Client: One phenylalanine stands out on this target, a phosphohydrolase from Gammaproteobacteria: side chains of my helical minibinder crowd around it.

Target: MDLHYWQSQFEAWLGKNHHEQDSAHDIFHFRRVWGTAQKLSTDEDVDWLVVLTACYFHDIVSLPKNHPDRHRSSVLAADAARRILMNDFPAYPEEKLAAVSHAIEAHSFSAHIAPMTSEAKIVQDADRLEALGAIGLARVFAVSGGLGRFAI

Starting binder: GPIEAALEEMNRMKKEYIEEDENSPELKKAFKEAQASPKLKKILEENVLLQLEDLKDQYMKKYGITEDEFYEVIREALKNQ

Computed backbone of the complex, before any changes:
Amino acid sequence: MDLHYWQSQFEAWLGKNHHEQDSAHDIFHFRRVWGTAQKLSTDEDVDWLVVLTACYFHDIVSLPKNHPDRHRSSVLAADAARRILMNDFPAYPEEKLAAVSHAIEAHSFSAHIAPMTSEAKIVQDADRLEALGAIGLARVFAVSGGLGRFAI
Amino acid sequence: GPIEAALEEMNRMKKEYIEEDENSPELKKAFKEAQASPKLKKILEENVLLQLEDLKDQYMKKYGITEDEFYEVIREALKNQ
């Protein structure tokens, strides 16, 4: 089974089961993070299924920004992803679950878990670029003259 | 109406991201580093455009507005700088 198969499976699962108010926004976010991860590296020694999986599940549990336990969001997301993969994706390679959990746990700087694998570093960098892109878009909205760039 | 609701959400989103940037030295440093790298700058620019396209699709669906109306929402949001 190739990466396109797994990507389609994860998006279908999220569309059915991730019903928070922002679930449609979460799908676009996960897809962008995966796309950015692929732009950051073409190293064939990277386990791209681990990267793909972590990109799609890294934010499945996301506590509000002002929540006192927000720093635990990535650990909770990793726990949820492990359970989903074990229960709902029986064909998923069980030997990859630990690497996926680490990549999800370490993706957020606020969790204070150092990324120890190439996969985790790529996922962290891709999610960081996503945050920078959002800030970049907001800055265009805040600066007059941004209309010219959108009109192109 | 739907355009006013879309504008209200866009203004909230804009303010939230600007506040995050102002309160995060790490993001400010990362932004500067990305701008200094030709590869990362290109990836960042592509990400901004893709976020805009995805936002357009989301707003058109959520609020039942046209593409032209979405860009009018953006133009109105620019006035609230």

Consultant: That is target F141. All structures and binding effects here are computed, so treat them as plausible guesses rather than measurements. Each design makes swaps in the parent, meaning the best binder so far.

Client: Binder E46, on helix 3, forms a salt bridge with target K39. What does E46D do to the interaction?

Consultant: Nothing notable; the predicted interaction holds. The shorter acid still reaches the lysine. A tie leaves the parent unchanged.

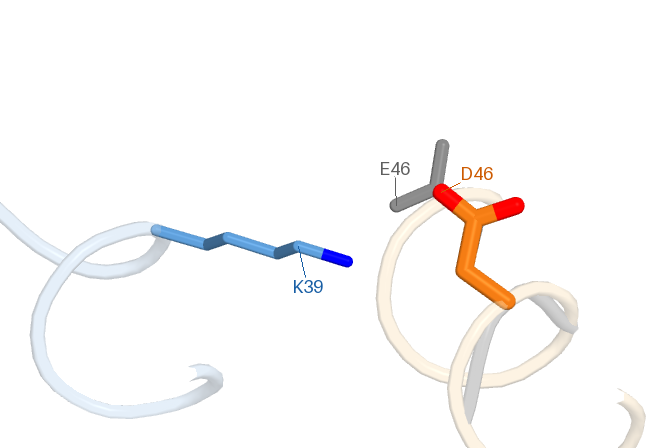
E46D beside target K39, with the old side chain gray, the new one orange and target residues blue. Dashes in these pictures mark polar contacts in a single prediction; the text follows the consensus of the predictions, so the two can differ.

Client: On helix 3, N47 hydrogen-bonds to target E130, and Q58 lies against target H25 and F28. Frankly, is N47V+Q58Y bad news?

Consultant: Yes, predicted binding suffers. Y58 keeps those neighbors, while V47 meets target T36 and cannot make the hydrogen bond. That loss may be responsible, though the swaps come together.

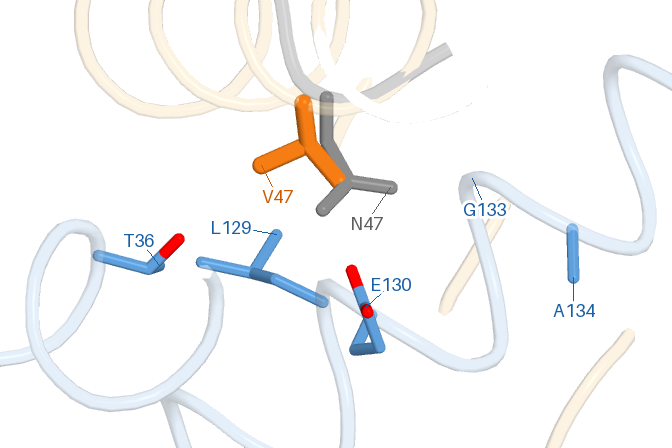
N47V near target T36 and E130.

Client: K14 on helix 1 and I74 on helix 4 both touch target F141. Which binds more strongly, K14E+I74Y or the parent?

Consultant: The variant, by a wide predicted margin, and it becomes the parent. The binder shifts, E14 meets target A138, and Y74 contacts target L137 and I152, hydrogen-bonding to the L137 backbone. Tyrosine plausibly suits a greasy patch with an available backbone group, but neither swap can take sole credit.

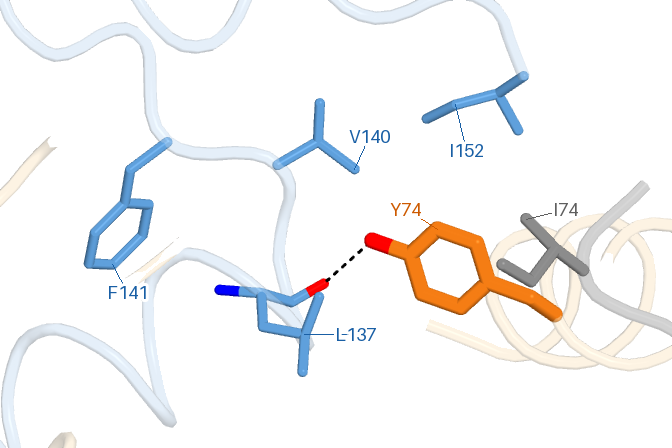
I74Y among target L137, F141 and I152.

Client: E14 now rests on target A138. Would skipping E14F mean missing a better binder?

Consultant: Yes, it is predicted to bind better, so F14 joins Y74 in the parent. The ring covers target L137 and A138, and binder L78 also reaches that alanine. This nonpolar surface probably prefers a hydrophobic partner to a charge.

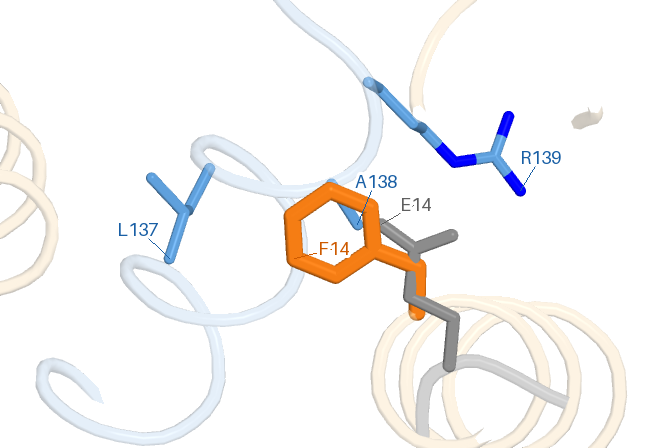
E14F beside target L137 and A138.

Client: E19 on helix 1 grazes target K65, and Q58 contacts target H25 and F28. Would E19Q+Q58I lose grip?

Consultant: No, its modelled grip stays about the same. Q19 has no lasting contact, and I58 keeps both neighbors, suggesting that the amide at 58 is dispensable.

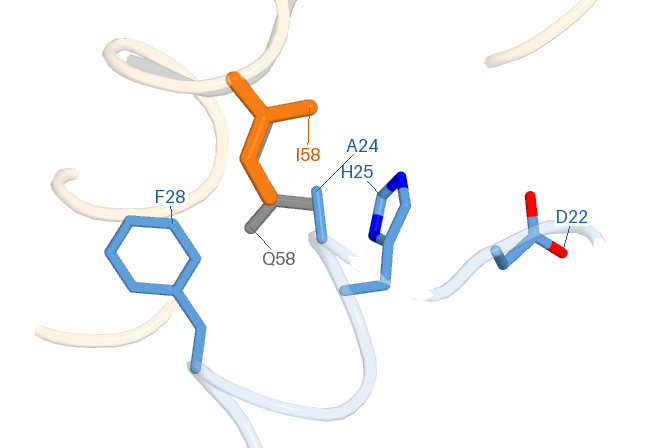
Q58I near target H25 and F28.

Client: D21 on helix 1 touches target I135 and forms a salt bridge with target R139. What does D21G do?

Consultant: Little; the computed interaction holds. Glycine loses the bridge and only brushes target I135. Perhaps the charge pair gains little over contact with water.

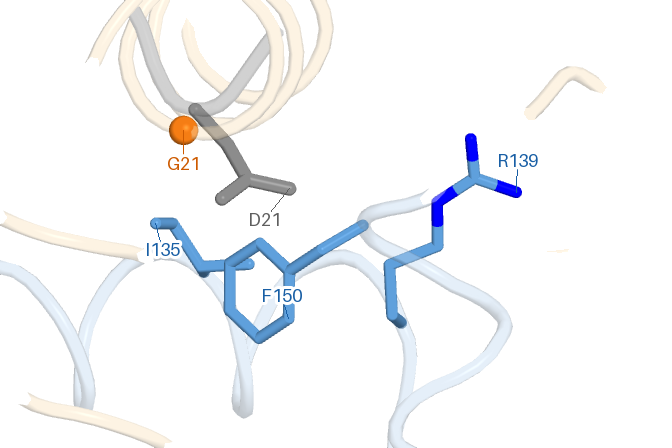
D21G near target I135 and R139.

Client: A30 on helix 2 touches target R128, and L50 on helix 3 touches target R32. Is A30Y+L50E bad news?

Consultant: No, the prediction is neutral. Y30 spreads over target D125, R128, L129 and L132, while E50 pairs with target K39. The contacts don't explain why this brings no gain.

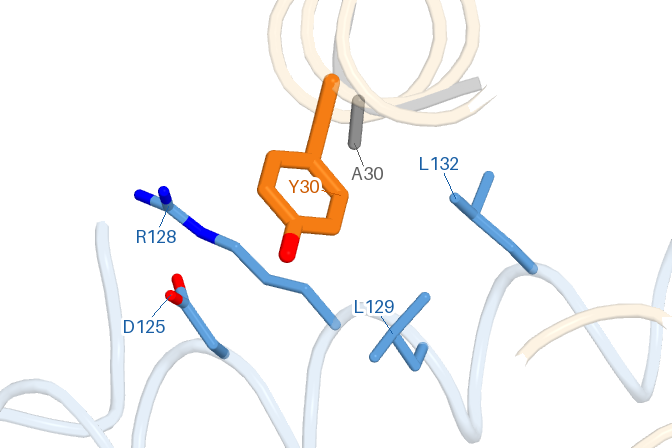
A30Y among target D125, R128, L129 and L132.

Client: D54 on helix 3 touches target F28 and pairs with target R32; L78 on helix 4 contacts target A138 and F141. Rank D54S+L78M against the parent.

Consultant: The parent is predicted to bind more strongly. S54 loses the salt bridge and most of its packing, M78 trades target F141 for V140, and binder Q58 leaves target H25. Either swap could be responsible.

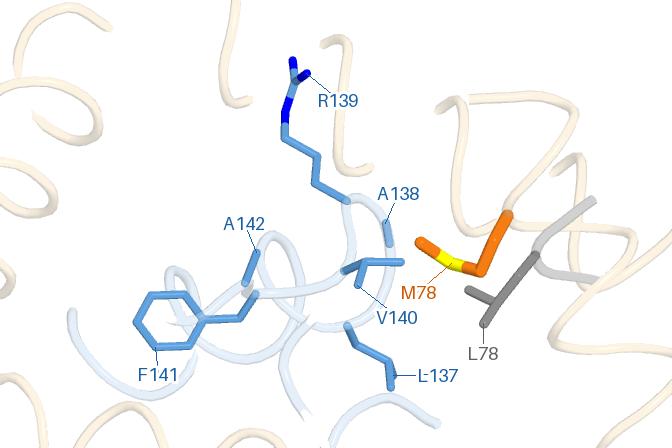
L78M near target A138, V140 and F141.

Client: E45 on helix 3 has no stable partner on the target. If I drop E45M, do I miss a better binder?

Consultant: No, expected binding is about the same. Methionine only skims target R149, probably too lightly to matter.

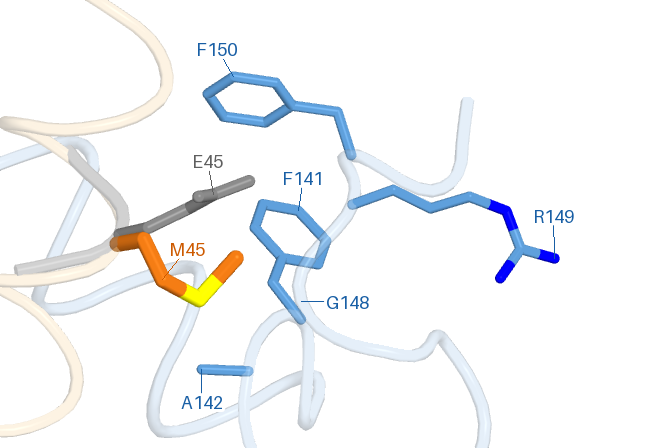
E45M near target R149 and F150.

Client: I18 on helix 1 contacts target A138 and R139, and N47 bonds to target E130. Would I18V+N47V lose grip?

Consultant: Yes, its predicted grip loosens. V18 keeps only target R139, and V47 again exchanges its hydrogen bond for contact with target T36. Suspicion of N47V grows, though I18V may contribute.

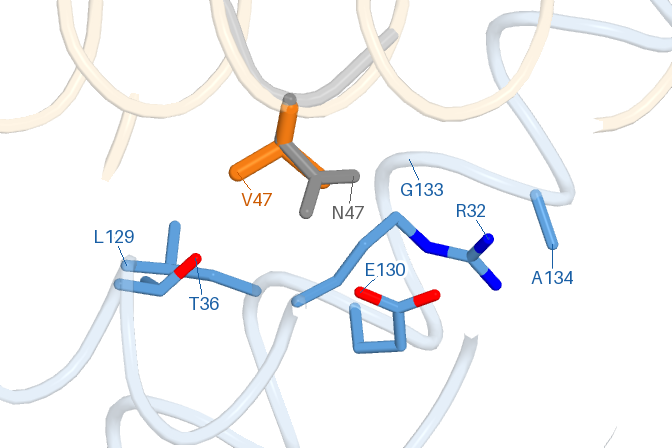
N47V among target R32, T36 and E130.

Client: E26 on helix 2 leans on target F109. Tell me what E26I does to the interaction.

Consultant: It is predicted to hold steady. Isoleucine leans on the same ring, so this contact apparently needs no charge.

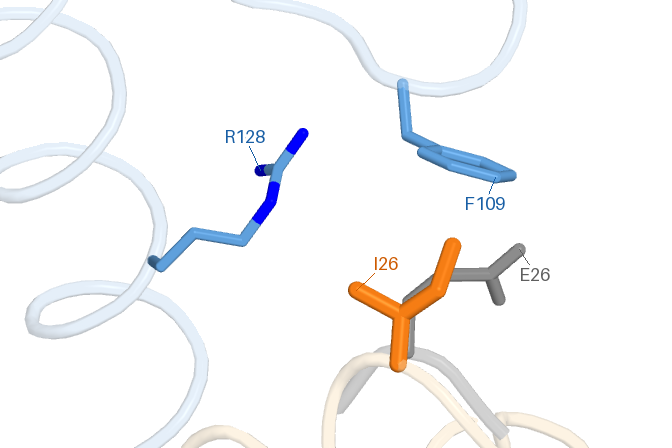
E26I beside target F109 and R128.

Client: Back to Q58, against target H25 and F28. Plainly, is Q58V bad for binding?

Consultant: No, it is computed to be neutral. Valine keeps both contacts, so a small nonpolar side chain seems sufficient.

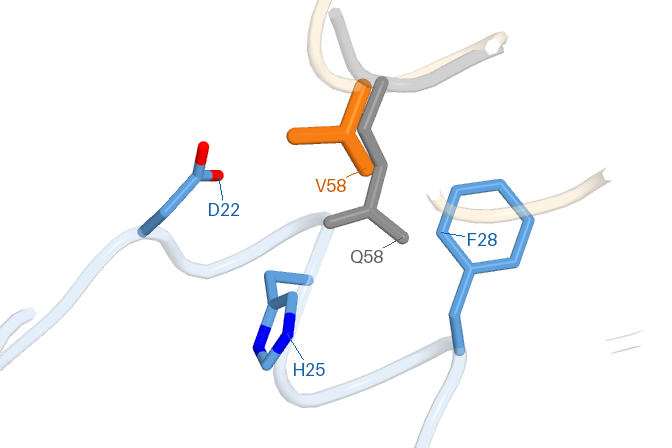
Q58V beside target H25 and F28.

Client: The parent's N47 hydrogen-bonds to target E130. Which is stronger, N47I or the parent?

Consultant: The parent, in the prediction. I47 touches target T36 and L129 without the bond, and binder K39 and I43 lose their packing against target L40. This lone swap agrees with both valine designs: the buried-looking fit of a branched hydrocarbon apparently cannot replace a polar partner for the glutamate.

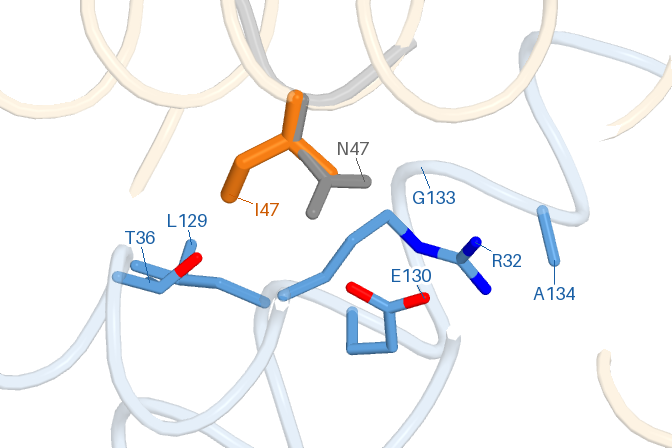
N47I among target T36, L129 and E130.

Client: E16 on helix 1 makes no lasting contact, while L27 on helix 2 sits against target A131 and L132. Would dropping E16L+L27Y cost me a better binder?

Consultant: No, drop it; predicted binding declines. L16 still finds no partner, and Y27 only grazes target L132. Tyrosine may fit the leucine's space poorly, though E16L cannot be cleared.

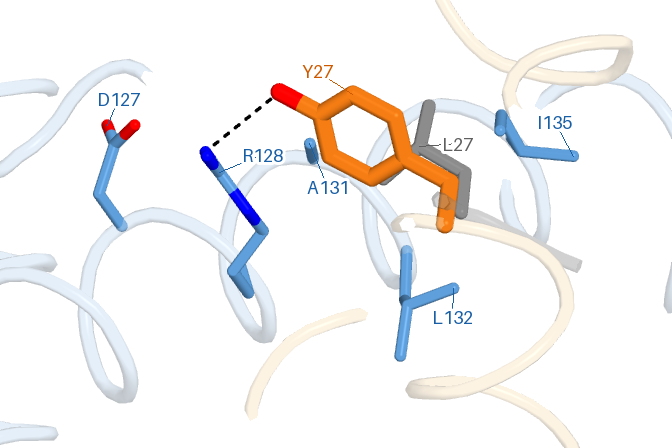
L27Y near target A131 and L132.

Client: D21 contacts target I135 and R139. Binder K39, on helix 3, touches target L40 and bonds to its backbone. Would D21K+K39R loosen the grip?

Consultant: No, the modelled grip is much the same. K21 lies against target A131 and I135, while R39 keeps the old contacts and adds a bond to the backbone of target K39. The salt bridge at binder 21 again looks optional.

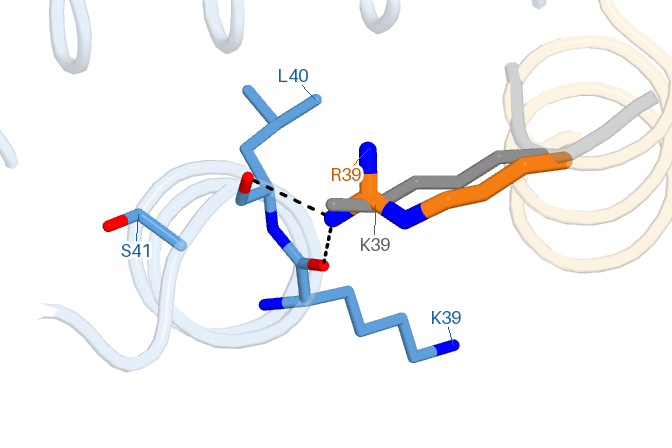
Binder K39R beside target K39 and L40.

Client: F14 covers target L137 and A138, and D21 pairs with target R139. What is the effect of F14L+D21G?

Consultant: Nothing notable is predicted. G21 gives up the bridge, L14 keeps only target A138, and binder Y17 leaves that alanine. Since D21G alone is neutral, leucine seems an adequate hydrophobic substitute.

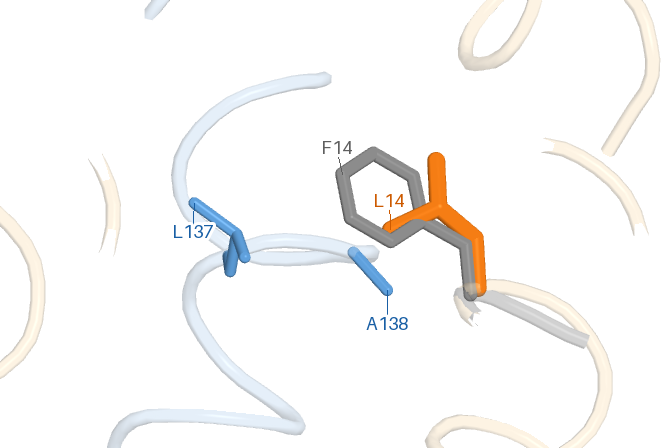
F14L beside target L137 and A138.

Client: Take that same F14, on target L137 and A138. Is F14S bad news?

Consultant: Yes, computed binding suffers. Serine scarcely reaches target A138, and binder Y17 and L78 both lose it. Alongside glutamate and leucine, this suggests that position 14 needs nonpolar bulk.

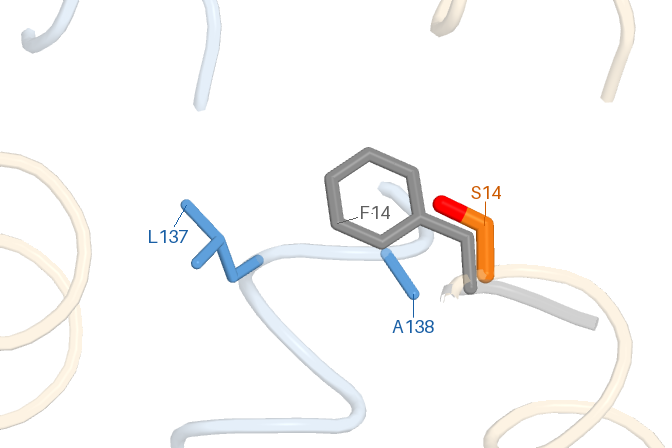
F14S beside target L137 and A138.

Client: Q58 still rests on target H25 and F28. How does Q58Y alone rank against the parent?

Consultant: They look equivalent in the prediction. Tyrosine only brushes target S23 and F28, so close packing here seems optional. That points to N47V as the likely liability in N47V+Q58Y.

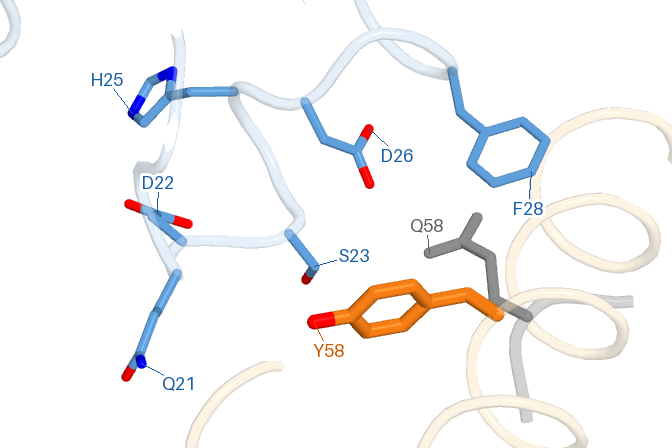
Q58Y near target S23, H25 and F28.

Client: On helix 3, E45 lacks a steady partner, while Q51 touches target R32 and A134 and bonds to the backbone of target E130. Would omitting E45M+Q51D mean missing a better binder?

Consultant: No, predicted binding falls sharply. M45 contacts target L147 and R149. D51 pairs with target R32 and bonds to the backbone of target A134, but puts negative charge beside target E130, which loses its bond to binder N47. With E45M neutral alone, repulsion from D51 is the likely cause.

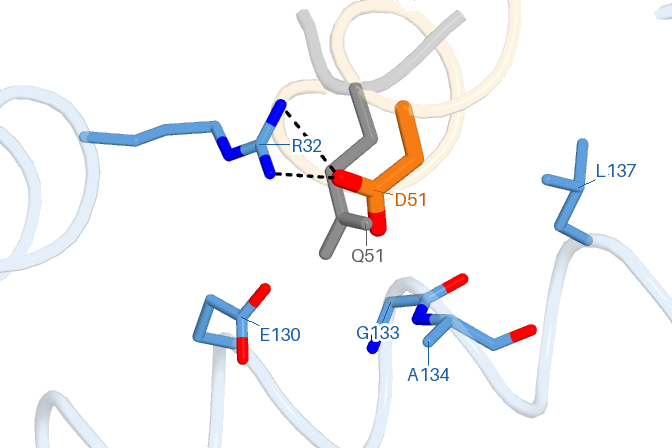
Q51D among target R32, E130 and A134.

Client: Which design comes out best overall?

Consultant: The one carrying K14F+I74Y, predicted to bind far better than the start, with a confidently modelled interface: GPIEAALEEMNRMFKEYIEEDENSPELKKAFKEAQASPKLKKILEENVLLQLEDLKDQYMKKYGITEDEFYEVYREALKNQ

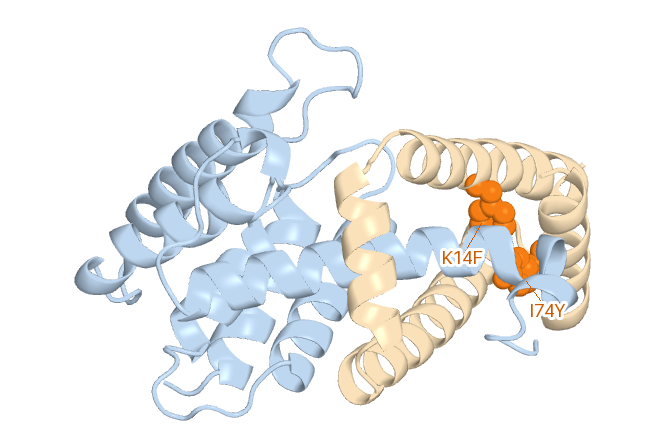
The whole complex, with the target pale blue, the binder pale orange and K14F+I74Y as orange spheres.

Client: So what does this target want from a binder?

Consultant: The predictions favor hydrophobic cover over target L137, A138 and F141. That means phenylalanine or leucine at binder 14, rather than serine or glutamate, and probably tyrosine at 74, which combines packing with a backbone hydrogen bond. Around target E130, they favor the neutral amides of binder N47 and Q51, so avoid branched hydrocarbons at 47 and an acid at 51.

Keeping binder L27, D54 and L78 is prudent, although that evidence comes from paired swaps. Binder positions 21, 26, 45, 46 and 58 tolerate the replacements tried, and extra contacts or salt bridges do not by themselves promise stronger predicted binding.